Substitutions in an antibody Fv against a Ranunculaceae helical-domain protein

The target was a bifunctional inhibitor/plant lipid transfer protein/seed storage helical domain-containing protein from Ranunculaceae, possibly one domain of it: MAMVAIAMVGFFISNNQVLGQPGCSGDFGLLVEPCWNFVSKQGPMVRPSQECCSSVRSVNVGCVCKYMTDKDERVLSMQKIVYVAGFCGRPLAHGSRCGSYRVP

The starting Fv, numbered sequentially along each chain: VH: QVQLQESGPGLVKPSETLSLTCTVSGYSITGRFGWNWIRQPFGKGLEWMGYIYYDGYTRFNPSLKNRVTISRDTSKNQFSLKLSSVTAADTAVYYCARLGILPGFDYWGQGTTVTVSS VL: DIQMTQSPSSLSASVGDRVTITCRASQDIYNLLNWYQQKPGKAPKLLIYYAYLLESGVPSRFSGSGSGTDYTFTISSLQPEDIATYFCQQGYSKPLTFGGGTKLEIK

This is the structural model for those sequences.
Amino acid sequence: MAMVAIAMVGFFISNNQVLGQPGCSGDFGLLVEPCWNFVSKQGPMVRPSQECCSSVRSVNVGCVCKYMTDKDERVLSMQKIVYVAGFCGRPLAHGSRCGSYRVP
Amino acid sequence: QVQLQESGPGLVKPSETLSLTCTVSGYSITGRFGWNWIRQPFGKGLEWMGYIYYDGYTRFNPSLKNRVTISRDTSKNQFSLKLSSVTAADTAVYYCARLGILPGFDYWGQGTTVTVSS
Amino acid sequence: DIQMTQSPSSLSASVGDRVTITCRASQDIYNLLNWYQQKPGKAPKLLIYYAYLLESGVPSRFSGSGSGTDYTFTISSLQPEDIATYFCQQGYSKPLTFGGGTKLEIK
């Protein structure tokens, strides 16, 4: 009981905070179609669409950043991800990391 | 190393429910990634059936969504497929596979053949 | 749904030949295109992701290119162990869809 139920126990989502559970909430696959053009290394940094921001607000971007791999960073710009998160109302904390990138 | 292995009955009668389980070792299905079912009729192409994501969120191919359920047992590190109301057209090799953010299927099970026959 | 049109459906070539397989998407997929090798009786194996990046352990004779809707898979010098069916797959939009496959034989 404790360990099964307790995968959730002691962890909570606050209004503005990343949940401290193992794993992350939300379907990160929901970000690909609406956001790819705003976060890939190809092309300039541009403001994300409303569709992208809607999807960004439905996931935990800090958690996305935590689980970035070297493979992901070959094609995704961490700088653009940080910019998009801020623009969409989910700014990442100053000094935190998104993959290998330190948030200014 | 990450390994995936399908299990379940190889023969299912028409109109019944096909039920398969994928056992994952070397990685927790709640850690990251999407956990997918993909099928391939003999000598034919591949069809994505759906996934359950690490957080429990599911998505299904619209052509199958009324018949497909994907669930998991995190204590056994397993996820399962149910396909209801099967017909001969559902005869195929069924694979489980892992999907990342760069959506490619990097680990596959060996596949299991399911035949729908009266 | 994004349809993936793969050609040719079958191909026969000699050891050492350069082999080219094409895949066309019904809309832009922004390089979210993968290539798989499937040997008889086996599961598919990921060779190339993001149109041109080699999966770990994949020989350098395999390569991918393209953009937009048109993508190409190349084997620079065909080897006997490359007998397989090859599939493309788009990862941009759900449902995830595969090309029809190209059966490669060595004559």
């Amino acid at each position: 009981m404790a360990m099964v139920a307790i995968a959730m126990v002691g962890f909570f989502i606050s209004n503005n905070q990343v949940l401290g559970q193992p794993g992350c909430s939300g379907d990160f696959g929901l970000l690909v179609e609406p956001c790819w053009n705003f976060v890939s290394k190809q092309g300039p940094m541009v403001r994300p669409s409303q569709e992208c921001c809607s999807s960004v607000r439905s996931v935990n971007v800090g958690c996305v950043c935590k689980y970035m791999t070297d493979k992901d960073e070959r094609v995704l710009s961490m700088q653009k991800i940080v910019y998009v998160a801020g623009f969409c109302g989910r700014p990442l904390a100053h000094g935190s990391r998104c993959g290998s990138y330190r948030v200014p | 190393q990450v390994q995936l292995q399908e299990s379940g009955p190889g023969l299912v009668k028409p109109s019944e429910t096909l039920s398969l389980t994928c056992t994952v070792s070397g990685y927790s299905i709640t850690g990251r990634f999407g956990w997918n079912w993909i099928r391939q009729p003999f000598g034919k192409g591949l069809e994505w059936m759906g996934y359950i994501y690490y957080d429990g969120y599911t998505r299904f191919n619209p052509s199958l969504k009324n018949r497909v359920t994907i669930s998991r047992d995190t204590s056994k590190n397993q996820f399962s497929l149910k396909l209801s109301s099967v017909t001969a057209a559902d005869t195929a090799v069924y694979y489980c596979a892992r999907l990342g953010i760069l959506p490619g299927f990097d680990y596959w099970g060996q596949g299991t053949t399911v035949t729908v026959s009266s | 749904d994004i349809q993936m049109t793969q050609s040719p459906s079958s191909l026969s070539a000699s050891v050492g030949d350069r082999v080219t397989i094409t895949c066309r998407a019904s809309q832009d997929i922004y390089n979210l295109l993968n290539w798989y090798q499937q040997k008889p009786g086996k599961a598919p194996k990921l060779l190339i992701y993001y149109a041109y990046l080699l999966e770990s352990g994949v020989p350098s004779r395999f390569s991918g290119s393209g953009s937009g809707t048109d993508y190409t898979f190349t084997i620079s010098s065909l080897q006997p162990e490359d007998i397989a069916t090859y599939f493309c797959q788009q990862g941009y939009s759900k449902p995830l869809t595969f090309g029809g496959g190209t059966k490669l034989e060595i004559k």

All structures here were modeled, and every effect on binding is a prediction drawn from them, not a measurement.

The first mutant was H:Y57W/L:Y92W (H: and L: mark the binder's heavy and light chains; unprefixed residues are the target's). H:Y57, in CDR-H2, lay against D27, while L:Y92, in CDR-L3, packed against E33 and hydrogen-bonded to its backbone. Computed binding fell sharply. The mutant could not be placed reliably on the target; one or both tryptophans may have been too bulky.

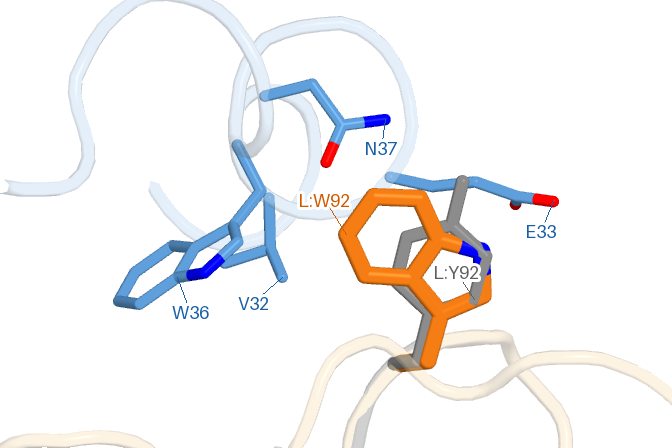
L:Y92W near V32, E33, W36 and N37, with the mutant laid onto the earlier pose (old side chain gray, new orange, target blue). Only one of the repeated predictions is pictured each time, with dashes for its possible hydrogen bonds; only those that persist from model to model count as bonds in the text.

H:R32W changed a CDR-H1 arginine that formed a salt bridge with D72, rested on Y67 and hydrogen-bonded to its backbone. Computed binding went up greatly, making this the running best. The tryptophan packed against F28, C63, V64 and Y67. Covering this hydrophobic patch with a broad ring was probably worth more than the lost polar bonds.

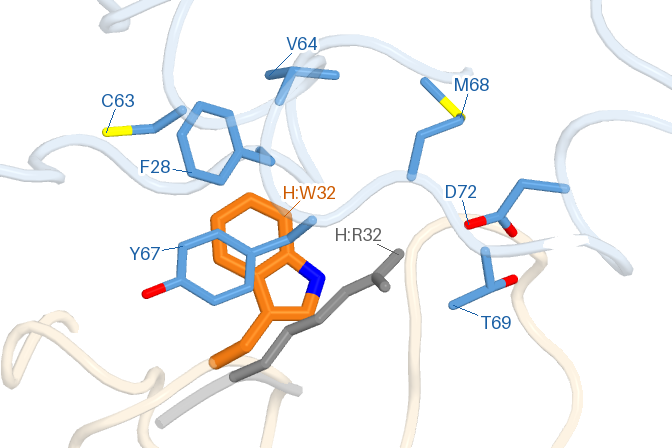
H:R32W among F28, C63, V64, Y67 and D72.

In H:G31V/L:Y92F, the CDR-H1 glycine had only grazed Y67, and the tyrosine had held E33 by packing and a backbone hydrogen bond. Computed binding rose, and both substitutions were carried forward. The valine packed against Y67, and the phenylalanine stayed on E33 without the bond. H:I101 also reached F28, and H:Y54 bonded to the S25 backbone. Extra nonpolar contact may explain the gain, though neither substitution was tested alone.

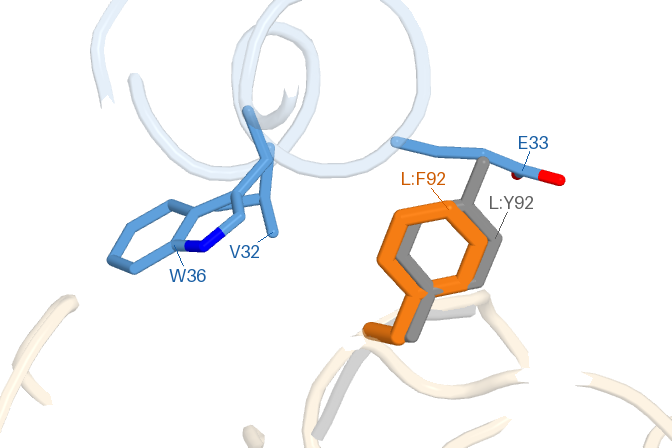
L:Y92F beside V32, E33 and W36.

L:S56M/L:F92Y altered a CDR-L2 serine with no lasting target contact and the phenylalanine on E33. Computed binding stayed level, and the running best was kept. The methionine found no steady partner, while the tyrosine regained its backbone bond. That bond apparently mattered little, which hints that the valine drove the previous gain.

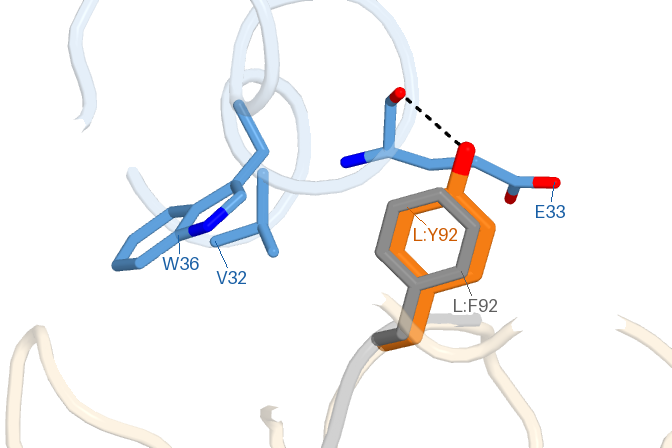
L:F92Y beside V32, E33 and W36.

H:Y53R replaced a CDR-H2 tyrosine that packed against D27 and F28 and hydrogen-bonded to D27 and the G29 backbone. Computed binding went down. The arginine made a salt bridge with D27 and bonded to the G26 backbone, but H:Y51 lost its packing on D27 and H:Y54 left S25. The new charge pair probably could not repay the loss of a rigid ring and the disturbance to its neighbors.

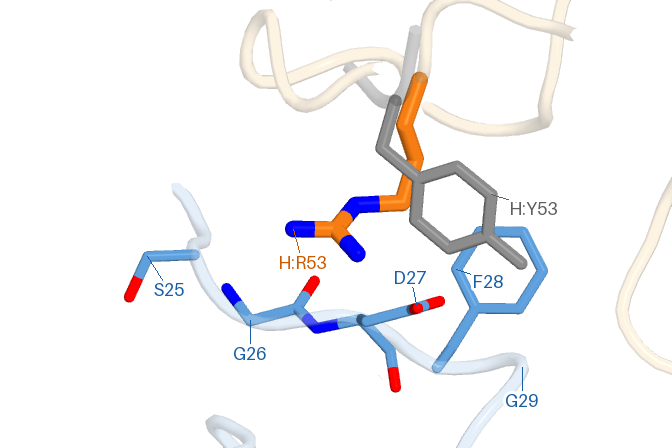
H:Y53R along the target stretch from S25 to G29.

Next came H:V31I/H:D55N. The valine sat on Y67; the CDR-H2 aspartate touched S25 and bonded to the G26 backbone. Computed binding hardly moved, and neither was adopted. The isoleucine still covered Y67, and the asparagine bonded to the backbones of C24 and G26. H:Y54 traded its bonds to S25 and G26 for one to C24, so the changes may have canceled.

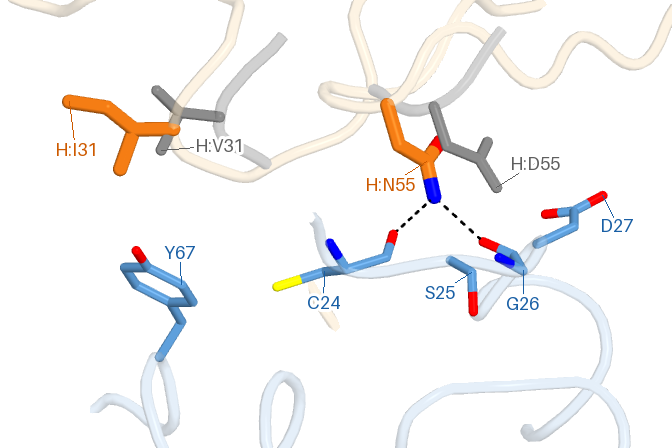
H:V31I and H:D55N with C24, S25, G26, D27 and Y67.

H:W32R put arginine back in place of the ring covering F28, C63, V64 and Y67. Computed binding dropped. The arginine touched Y67 and T69 and bonded to the Y67 backbone, but left the rest of the patch, supporting the view that nonpolar coverage mattered here.

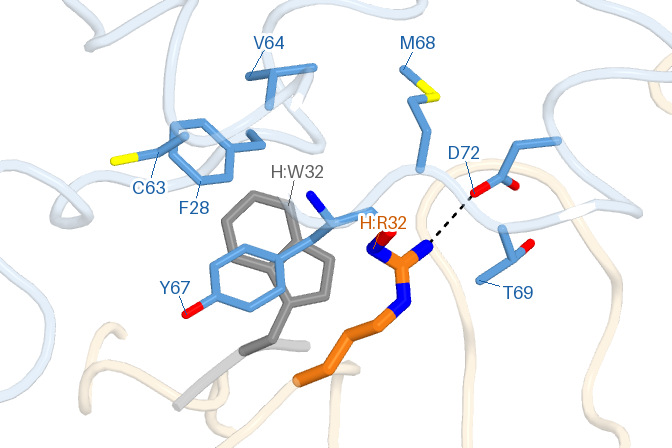
H:W32R with F28, C63, V64, Y67 and T69.

L:L32G/L:F92Y changed the CDR-L1 leucine packed against W36 and the phenylalanine on E33. The result was a steep fall in computed binding. The glycine scarcely reached W36, the tyrosine moved onto it, and H:W32 lost C63. Since L:F92Y had been tolerated earlier, removing the leucine side chain was the likelier cause.

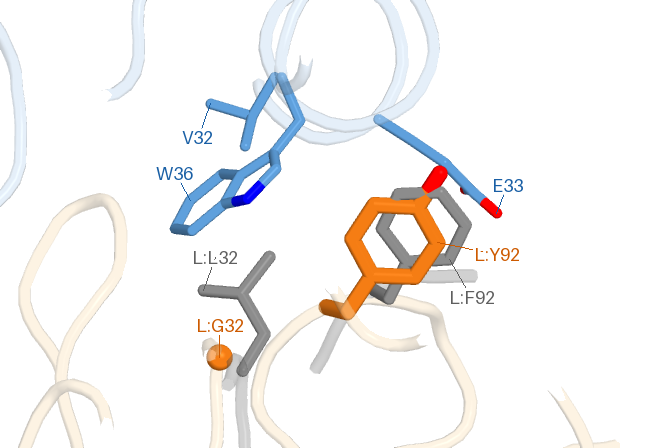
L:L32G and L:F92Y near V32, E33 and W36.

L:Y50N shortened a CDR-L2 residue that lay against W36 and V75. Computed binding was essentially unchanged, and the tyrosine stayed. The asparagine kept only V75, but L:F92 and L:Y30 made new contacts with W36, and H:L102 reached L76. These neighbors may have compensated for the missing ring.

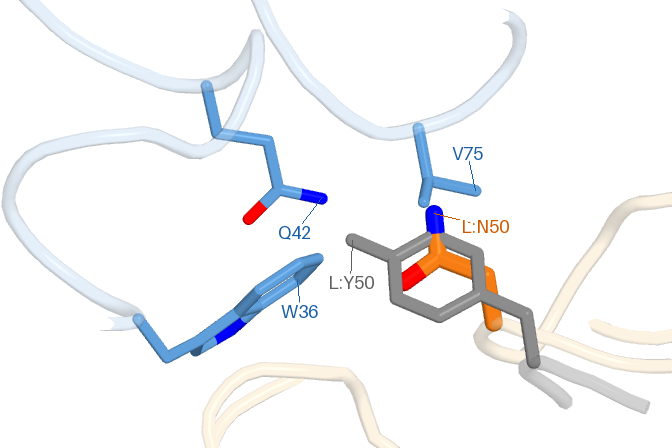
L:Y50N with W36, Q42 and V75.

H:G34M/L:L32Y enlarged a CDR-H1 glycine that just brushed F28 and the leucine on W36. Computed binding went far down. No dependable pose emerged, so crowding at either site was only a guess.

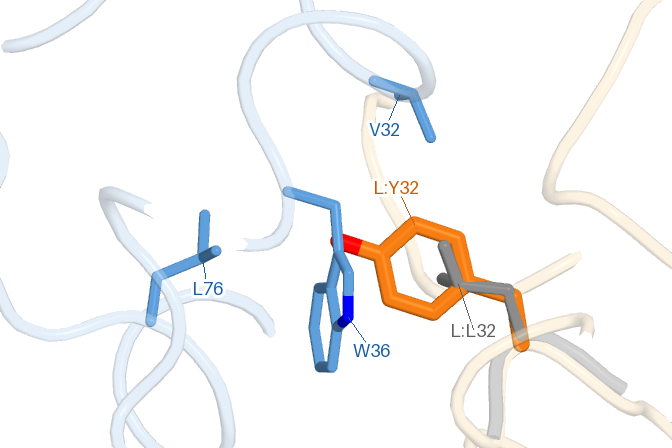
L:L32Y near V32, W36 and L76.

In H:Y57N/L:L32R, the original residues had packed against D27 and W36, respectively. Computed binding declined steeply. The asparagine made little contact with D27; the arginine still lay on W36, but L:F92 lost E33 and L:Y30 moved from N37 to W36. A long, charged side chain may have suited the leucine's site poorly, though the pair left the blame uncertain.

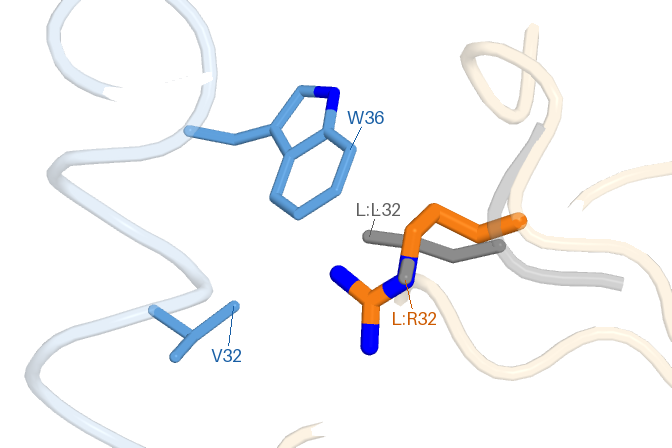
L:L32R beside V32 and W36.

H:D55N alone changed the aspartate that touched S25 and bonded to G26. Computed binding held steady, and the running best stood. The asparagine again bonded to the C24 and G26 backbones, with the same trade by H:Y54. A negative charge seemed unnecessary for meeting this loop's backbone.

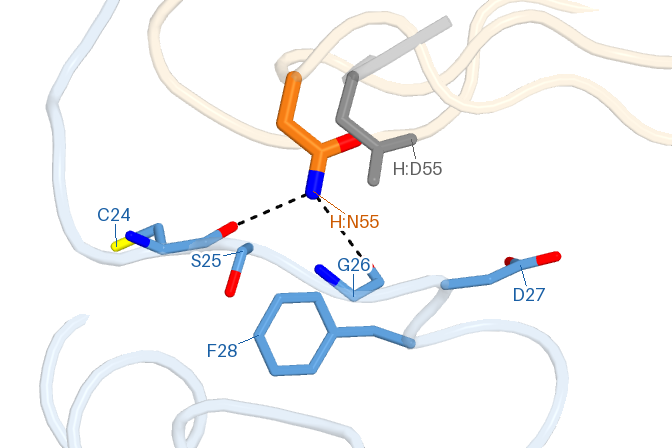
H:D55N along the target loop from C24 to D27, with F28.

H:W32R/H:I101F altered the tryptophan on the hydrophobic patch and a CDR-H3 isoleucine touching F28. Computed binding decreased. The phenylalanine reached F28, M68, D72 and L76, but the pose shifted, the arginine kept only Y67, and H:V31 lost that residue. H:W32R alone had done similarly, so the phenylalanine's own effect was unclear.

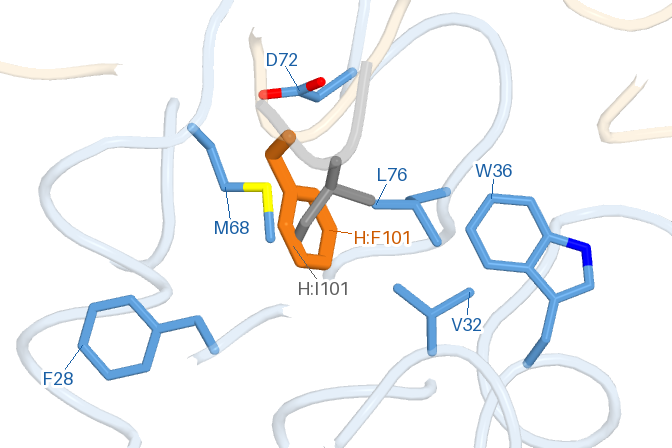
H:I101F among F28, M68, D72 and L76.

H:W32R/L:F92Y replaced the same tryptophan along with the phenylalanine on E33. Down went computed binding. The tyrosine touched V32 and E33 and bonded to the E33 backbone, while the arginine contacted only Y67. Uncovering the patch was again the probable cost.

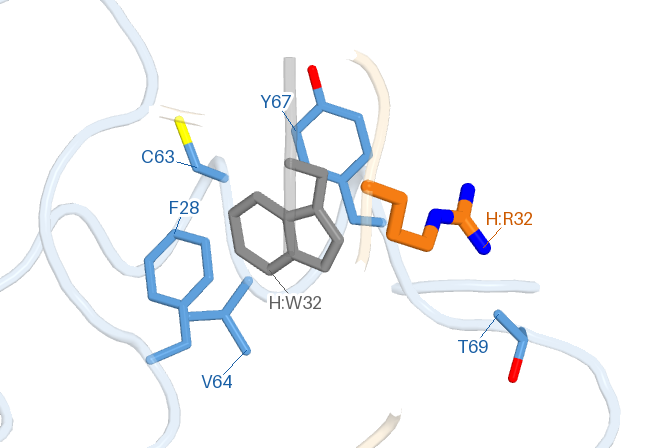
H:W32R with F28, C63, V64, Y67 and T69.

L:L32Y by itself swapped the leucine on W36 for an aromatic residue. Computed binding fell a long way. The tyrosine still packed against W36, yet in the heavy chain H:W32 lost C63, and H:Y53 and H:Y54 lost backbone bonds. The larger ring may have nudged the target out of register. This substitution could also have accounted for the result with H:G34M/L:L32Y.

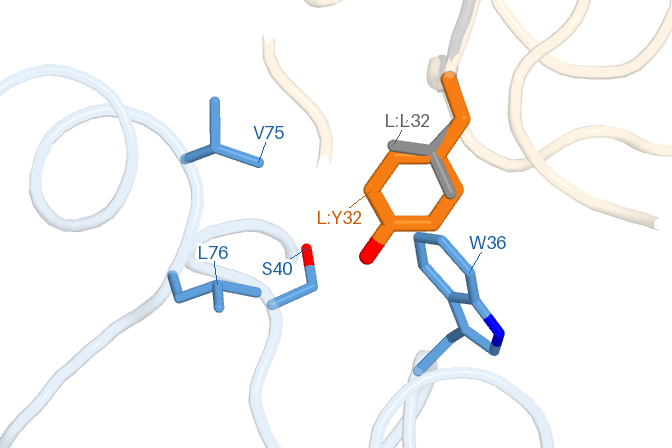
L:L32Y near W36, V75 and L76, with the old binder laid onto the new pose.

H:D55S/H:Y57S shrank the aspartate against S25 and G26 and the tyrosine on D27. Computed binding went up, and this became the running best. H:S55 preserved the aspartate's contacts, whereas H:S57 only skimmed D27. In CDR-H3, H:L102 gained L76 and H:P103 gained V32. Less bulk and less negative charge near D27 may have let the Fv settle better, but the two effects were not separated.

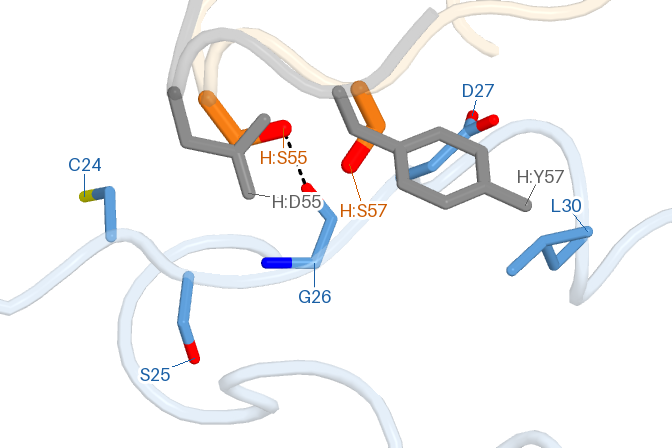
H:D55S and H:Y57S beside C24, S25, G26, D27 and L30.

H:S57P/L:L32V changed the serine that skimmed D27 and the leucine on W36. Computed binding went down. The proline had no consistent contact, and the valine remained on W36. H:R59 gained a salt bridge with D27, while H:Y53 lost G29 and H:I101 lost D72. Either a stiffened loop or a poorer fit to W36 could have been responsible.

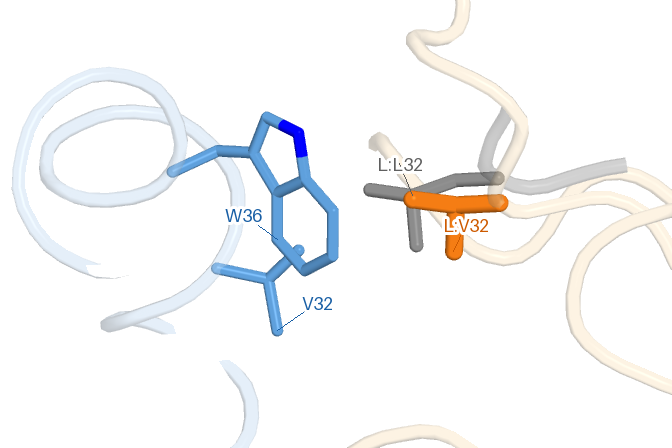
L:L32V beside V32 and W36.

H:I101L replaced the isoleucine touching F28 and D72 with its isomer. Computed binding remained about the same, and the isoleucine was retained. The leucine added M68 and L76; these contacts did not explain why no gain followed.

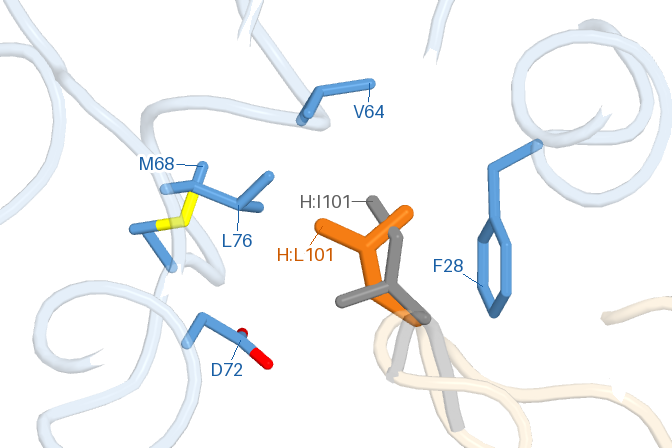
H:I101L among F28, M68, D72 and L76.

The best design overall carried H:G31V/H:R32W/H:D55S/H:Y57S/L:Y92F. Its computed binding was far above that of the start, and its interface was modeled with confidence.

Its sequence was: VH: QVQLQESGPGLVKPSETLSLTCTVSGYSITVWFGWNWIRQPFGKGLEWMGYIYYSGSTRFNPSLKNRVTISRDTSKNQFSLKLSSVTAADTAVYYCARLGILPGFDYWGQGTTVTVSS VL: DIQMTQSPSSLSASVGDRVTITCRASQDIYNLLNWYQQKPGKAPKLLIYYAYLLESGVPSRFSGSGSGTDYTFTISSLQPEDIATYFCQQGFSKPLTFGGGTKLEIK

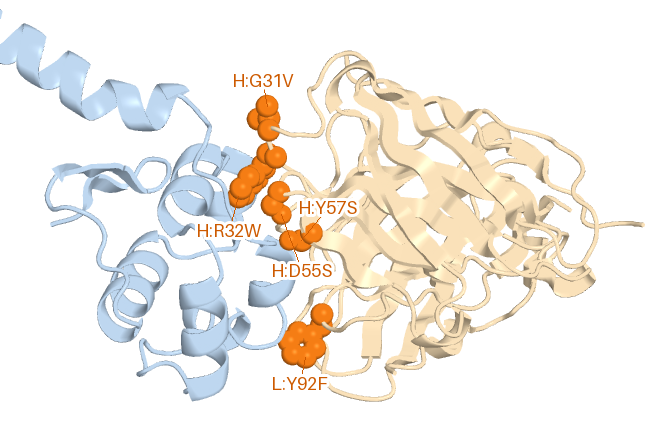
The final complex, with the target pale blue, the binder pale orange and the changed side chains as orange spheres.

The predictions favored, above all, nonpolar cover for two helical surfaces of the target. The patch of F28, C63, V64 and Y67 was best served by tryptophan at H:32, with valine or isoleucine beside it at H:31. W36 was best met by leucine at L:32, since every mutant with a smaller, larger or charged residue there fared worse. Isoleucine or leucine suited H:101, and phenylalanine or tyrosine suited L:92 against E33. H:L102, spanning W36 to L76, and the salt bridge from L:E55 to K71 were part of the interface but went untested.

Along the loop from C24 to D27, the predictions favored keeping tyrosine at H:53 and placing serines together at H:55 and H:57. They argued against arginine at H:32 or H:53, any of the replacements tried at L:32, and paired tryptophans at H:57 and L:92. An added salt bridge or hydrogen bond was no guarantee of higher computed binding.